Interviewer: The target is beta-2-microglobulin from Danio rerio, with this sequence: KVSTPKVHVYSHFPGEYGKPNTLICYVSSFHPPDISIELLKNGQVMSDTKQTDLAFEKGWQFHLTKSVAFTPEKGDEYTCSVRHMKETKKFSWEPNM

The starting minibinder is: SILKNYLLQFLSAEANGGSLKRISGLVNGVRDFVEEDPEAAREAVREAGEEELKRVRSPRKKRKVRETVENLQSNVEEALAQ

Designer: All the structures and binding outcomes here are computed predictions, not measurements.

Interviewer: Is binding to the target worse or better with V27P/T68I in the binder?

Designer: Far worse, by prediction. In the starting design, our baseline, Val27 rests against the target's Pro33, Trp60 and Phe62, and Thr68 against its Phe56. The mutant cannot be placed reliably on the target. Proline probably disrupts helix 2, though either mutation could be responsible.

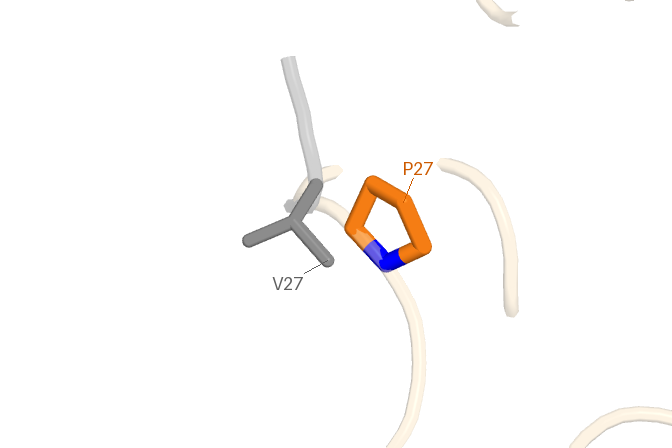
The V27P site, old binder overlaid on the new pose, shows the old side chain gray and the new orange, with no target residue (otherwise blue) near enough to draw. These views use one predicted model apiece and draw its polar contacts as dashes; a bond that most other predictions lack is treated as absent in the text.

Interviewer: Does V34L/N75A leave affinity intact?

Designer: No, predicted affinity drops. Both new side chains still touch the target's Trp60, but Ala75 gives up asparagine's hydrogen bond to the target's Gly59 backbone and its contact with Lys58. Losing that polar anchor may be the cost, although Leu34 could contribute.

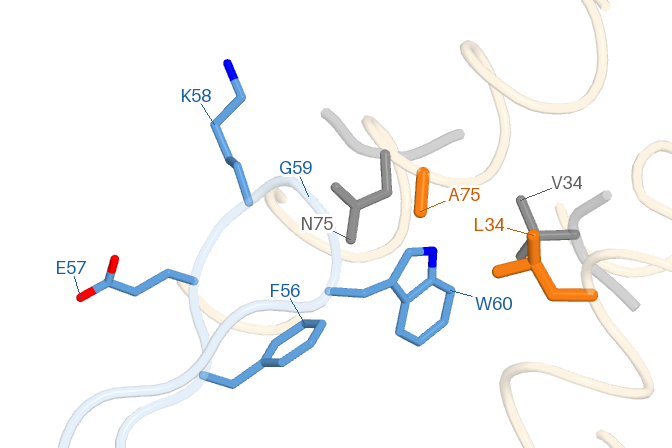
N75A and V34L are shown with target residues Lys58, Gly59 and Trp60.

Interviewer: Tell me whether S74D affects binding.

Designer: It doesn't appear to in the model, so the baseline stands. Serine and aspartate at this helix 4 position both only graze the target's Lys58, and the added negative charge forms no salt bridge with it.

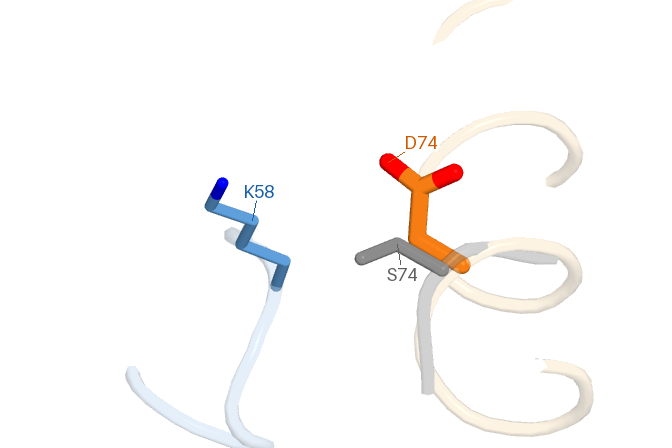
S74D is shown beside the target's Lys58.

Interviewer: Does G18A/G29Q make this a better or a worse binder?

Designer: Neither; predicted binding stays comparable, and the pair is not kept. Binder position 18 lies in a loop and 29 in helix 2, and neither has a lasting contact with the target before or after.

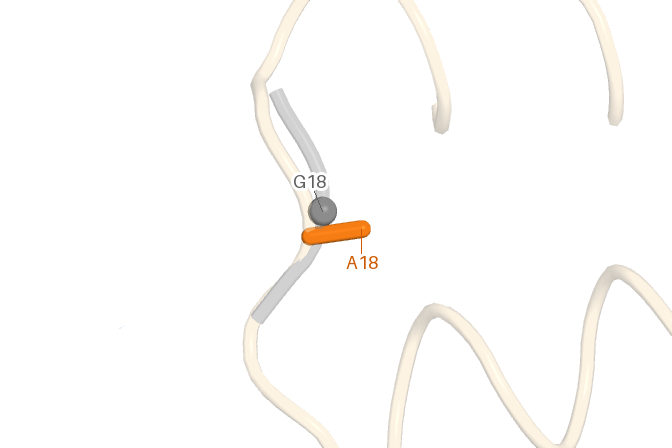
G18A is shown with no target residue close enough to draw.

Interviewer: Is binding worse or better with I23V/N28E?

Designer: Slightly better, by prediction, and this becomes the baseline. In helix 2, the smaller Val23 keeps isoleucine's contacts with the target's Leu54 and Phe62. Glu28 loses asparagine's hydrogen bond to the target's His31 and merely brushes its Pro32, while the binder's Arg31 takes up a bond to that histidine. The small gain cannot be assigned to either mutation.

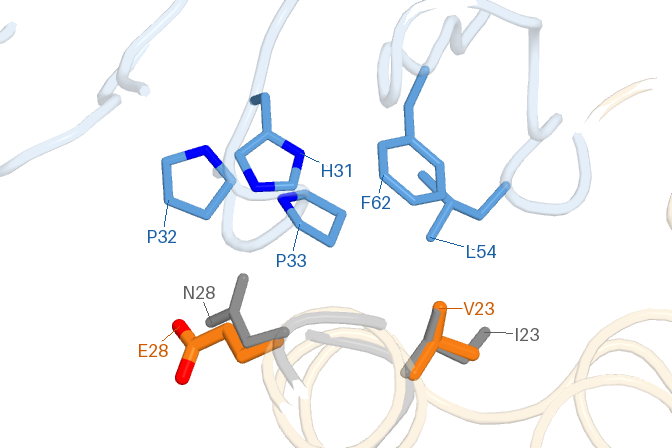
I23V and N28E are shown with target residues His31, Pro32, Leu54 and Phe62.

Interviewer: On this baseline, does S74D leave affinity intact?

Designer: Yes, predicted affinity is about the same, and serine stays. Asp74 again only skims the target's Lys58, which suggests that having an opposite charge nearby is not enough to help.

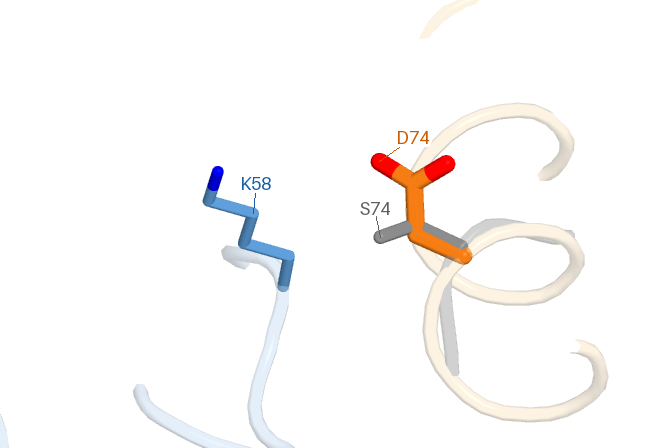
S74D appears next to the target's Lys58.

Interviewer: Tell me whether L20P/E28D affects binding.

Designer: It seems to: modelled binding weakens. Leu20 lies against the target's hydrophobic Leu54, whereas Pro20 meets its Asp34 instead. Asp28 gains a hydrogen bond to the target's His31 as the binder's Arg31 loses one. I suspect the lost hydrophobic contact and a proline in helix 2, but the two mutations are not separated.

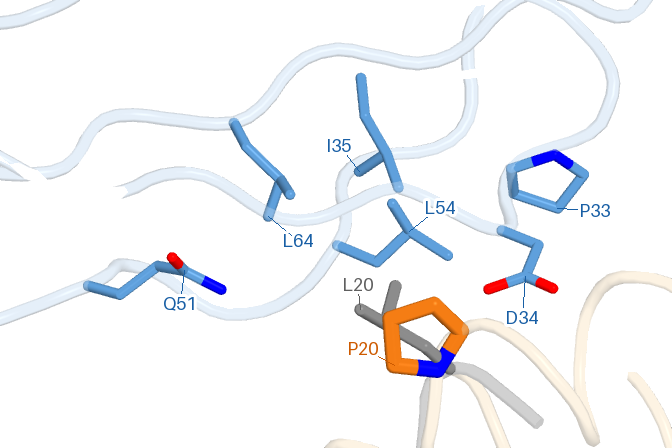
L20P is shown with target residues including Asp34, Ile35 and Leu54.

Interviewer: Would you assess whether G17H makes a better or a worse binder?

Designer: Neither; it is predicted to stay comparable and is not kept. Gly17, in a binder loop, hardly reaches the target's Asp53. Histidine hydrogen-bonds to the backbone of target residues Thr52, Asp53 and Leu54, and also touches Leu64 there. The contacts don't explain why this brings no gain.

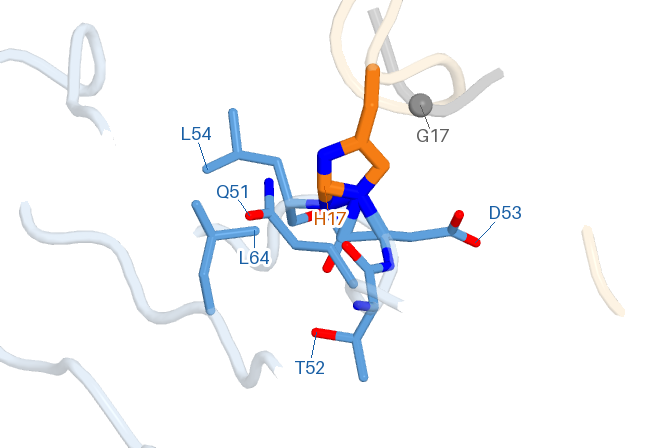
G17H is shown with target residues Thr52, Asp53, Leu54 and Leu64, the old binder overlaid on the new pose.

Interviewer: Is binding worse or better with G17K/L20R?

Designer: Worse, in the prediction. Lys17 forms a salt bridge with the target's Asp53, and Arg20 keeps contact with the target's Leu54 while bonding to its Ile35 backbone. Replacing leucine with a charged residue on a hydrophobic patch may cost more than these bonds return, or the loop may miss its glycine.

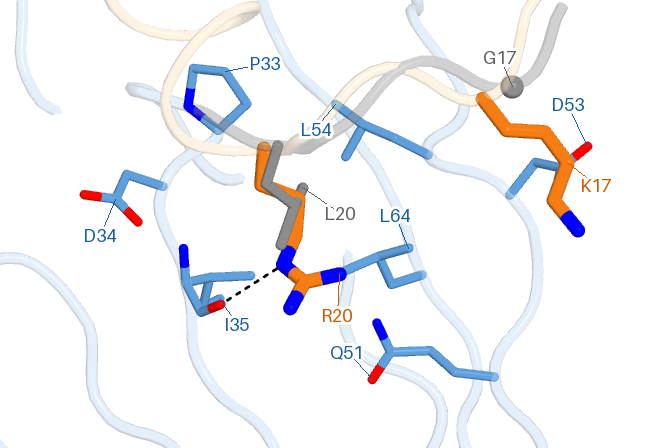
L20R and G17K are shown with target residues Ile35, Asp53 and Leu54.

Interviewer: Does V23I/K54R leave affinity intact?

Designer: Predicted affinity actually increases, making this the baseline, with Glu28 retained. The restored Ile23 touches the target's Pro33 and Leu54, where valine touched Leu54 and Phe62. Binder position 54, in helix 3, makes no steady target contact with either side chain, but the binder's Arg60 gains a salt bridge to the target's Asp53. Arg54 might act indirectly, though its contacts offer no explanation.

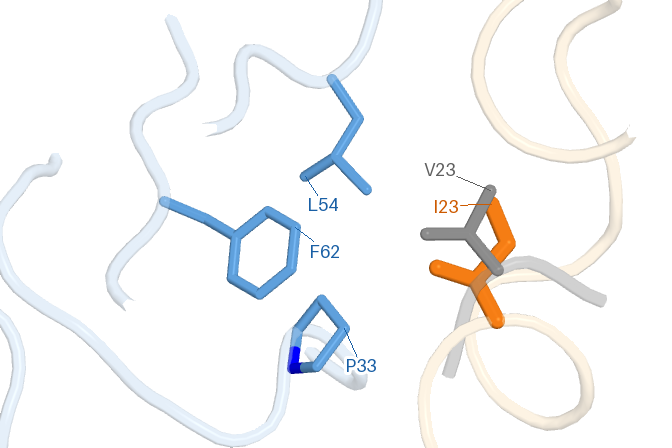
V23I is shown with target residues Pro33, Leu54 and Phe62.

Interviewer: Tell me whether V27F affects binding.

Designer: It seems to: predicted binding weakens sharply. The baseline's Val27 nestles among the target's His31, Trp60 and Phe62, and with phenylalanine no dependable bound arrangement emerges. The likely reason is that a large, rigid ring cannot fit in that space.

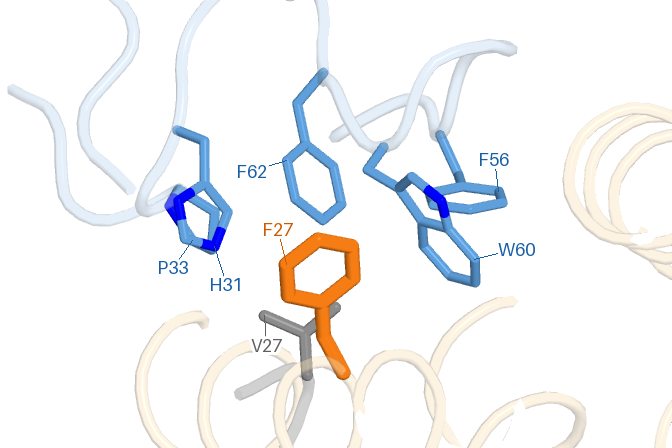
V27F is shown with target residues His31, Pro33, Phe56, Trp60 and Phe62.

Interviewer: Does R31M turn this into a better or a worse binder?

Designer: Neither; computed binding is comparable, so arginine stays. Methionine preserves the contact with the target's Trp60 and adds one with its His31. This helix 2 position may depend more on a long side chain lying against the ring than on a positive charge.

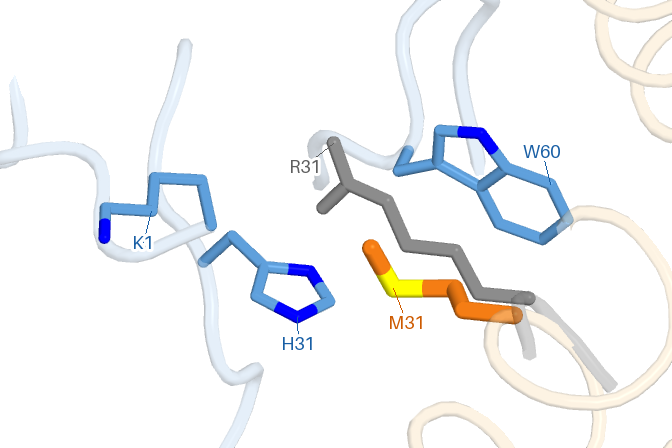
R31M is shown with target residues Lys1, His31 and Trp60.

Interviewer: Is binding worse or better with V27I?

Designer: Neither; the prediction is about the same, and valine stays. Isoleucine keeps the contacts with the target's His31, Trp60 and Phe62 and also reaches its Pro33 and Phe56. The site apparently has room for one more carbon on a branched side chain, without rewarding it.

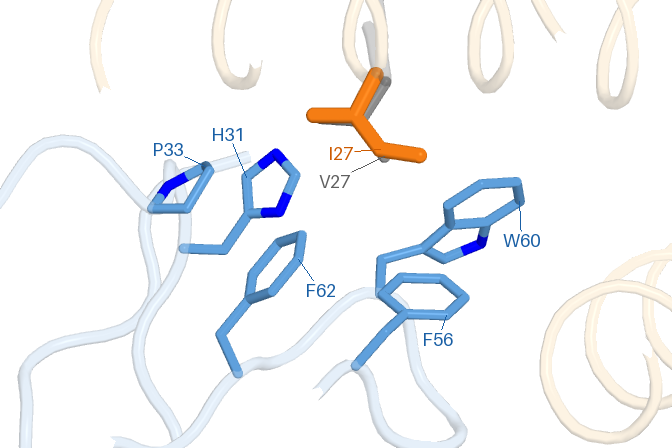
V27I appears among target residues His31, Pro33, Phe56, Trp60 and Phe62.

Interviewer: Does R31V/L72V leave affinity intact?

Designer: No, predicted affinity drops steeply. Val31 still touches the target's Trp60. On helix 4, however, Leu72 spans the target's Phe56 and Trp60, and the shorter Val72 reaches only Phe56. That gap is a plausible cause, though valine also favors helices less than either residue it replaces.

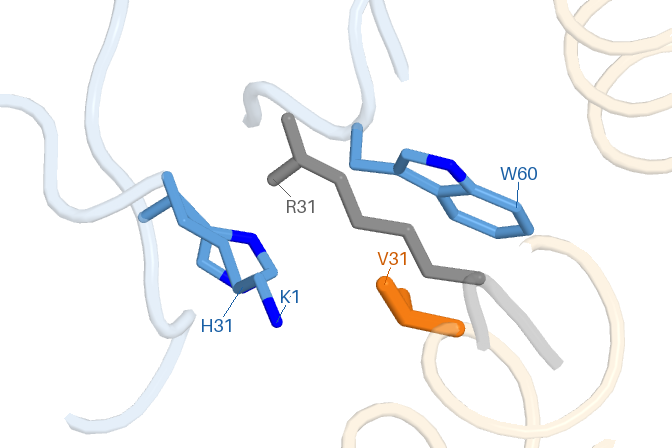
R31V is shown with target residues Lys1, His31 and Trp60.

Interviewer: Tell me whether L72M/N75F affects binding.

Designer: It seems to: modelled binding is far weaker, with no trustworthy placement on the target. In the baseline, Leu72 and Asn75 both touch the target's Trp60, and Asn75 bonds to its Gly59 backbone. Phenylalanine cannot make that bond and may crowd the site, while the more flexible methionine may fit less snugly.

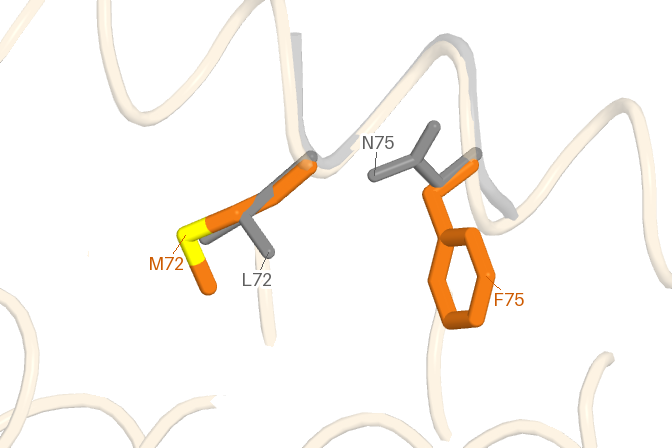
N75F and L72M are shown with the old binder overlaid on the new pose and no target residue near enough to draw.

Interviewer: Would you assess whether V30I/K64V makes a better or a worse binder?

Designer: A worse binder, by prediction. Ile30 touches the target's Trp60 as valine does, but Val64, in helix 4, loses lysine's hydrogen bond to the target's Leu54 backbone and makes no lasting contact. The salt bridge from binder Arg60 to target Asp53 also disappears. These polar losses may explain the drop, though Ile30 is not ruled out.

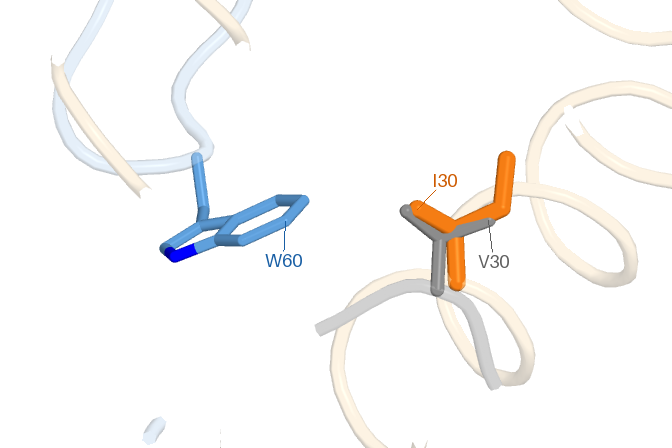
V30I is shown beside the target's Trp60.

Interviewer: Is binding worse or better with V27L/N71F?

Designer: Worse, the model predicts. Leu27 retains valine's partners and adds the target's Pro33. Phe71 meets the target's Phe56, Trp60 and Phe62 but forfeits asparagine's hydrogen bond to the Phe56 backbone. The binder's Phe10, Ile23 and Val30 each lose a contact, so the added bulk may displace existing packing.

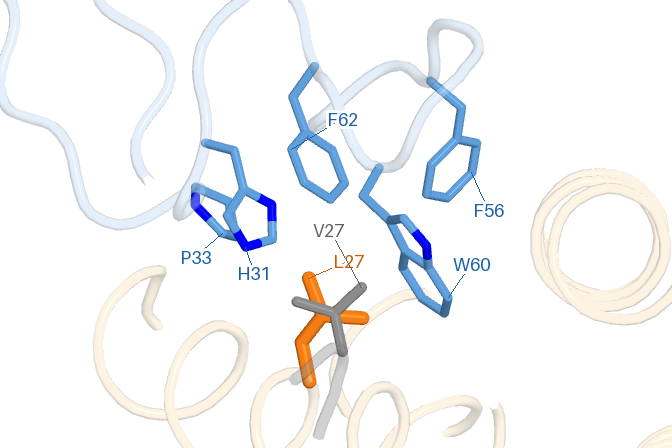
V27L is shown with target residues His31, Pro33, Phe56, Trp60 and Phe62.

Interviewer: Does L72F/S74Y leave affinity intact?

Designer: No, predicted affinity falls a long way. Phe72 still touches the target's Phe56 and Trp60, and Tyr74 its Lys58, but the binder's Arg60 loses its salt bridge and Lys64 its backbone hydrogen bond. One or both rings may shift how helix 4 sits on the target.

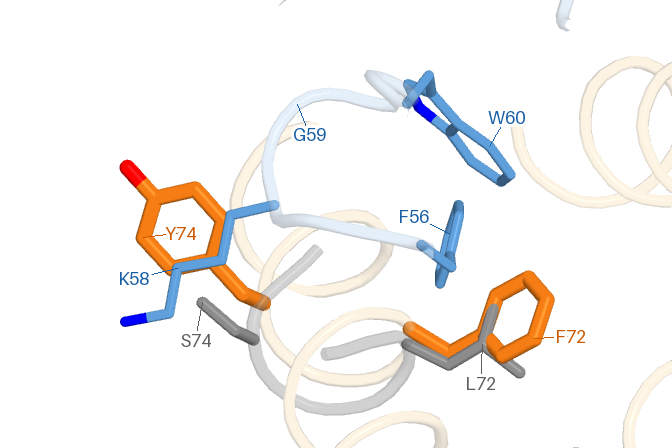
L72F and S74Y are shown with target residues Phe56, Lys58, Gly59 and Trp60.

Interviewer: Tell me whether E14M affects binding.

Designer: It seems to: predicted binding improves, and the mutation joins the baseline. Glu14, in helix 1, only grazes the target's Leu54, Ala55 and Phe56, whereas methionine settles against them. A flexible nonpolar chain probably suits this hydrophobic stretch better than a carboxylate does, even though the binder's Asn71 loses touch with the target's Lys58.

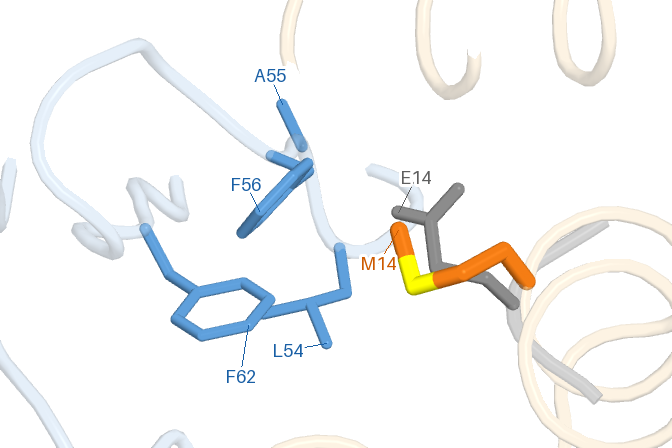
E14M is shown with target residues Leu54, Ala55, Phe56 and Phe62.

Interviewer: Which design is best overall?

Designer: The one carrying E14M/N28E/K54R, with position 23 back at isoleucine. It is predicted to bind far better than the start, and its interface is modelled with confidence. Its sequence is: SILKNYLLQFLSAMANGGSLKRISGLVEGVRDFVEEDPEAAREAVREAGEEELRRVRSPRKKRKVRETVENLQSNVEEALAQ

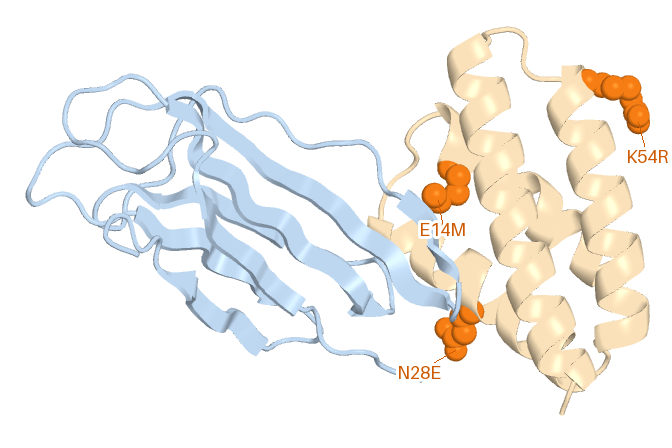
The final complex shows the target in pale blue and the binder in pale orange, with side chains that differ from the start as orange spheres.

Interviewer: What does this target want from a binder?

Designer: The predictions favor closely fitted nonpolar cover for the target's Pro33, Leu54, Phe56, Trp60 and Phe62. The binder supplies it with Phe10 and Met14 in helix 1, Leu20, Ile23, Val27, Val30 and Val34 in helix 2, and Leu72 in helix 4. Methionine at 14 is the one gain traced to a single mutation. Position 27 suits valine or isoleucine, and 31 accepts a long chain such as arginine or methionine.

Around that core, they favor keeping the polar anchors of helix 4. The binder's Lys64, Asn71 and Asn75 bond to the target's backbone at Leu54, Phe56 and Gly59 respectively, and its Arg60 pairs with the target's Asp53. Extra contacts from histidine at binder position 17, or a negative charge at 74, bring no predicted benefit.

The clearest thing to avoid is phenylalanine at binder position 27. With less certainty, because the mutations come in pairs, the predictions also disfavor proline in helix 2, replacing Leu20 or Leu72, and trading the backbone-bonding side chains for hydrophobic ones.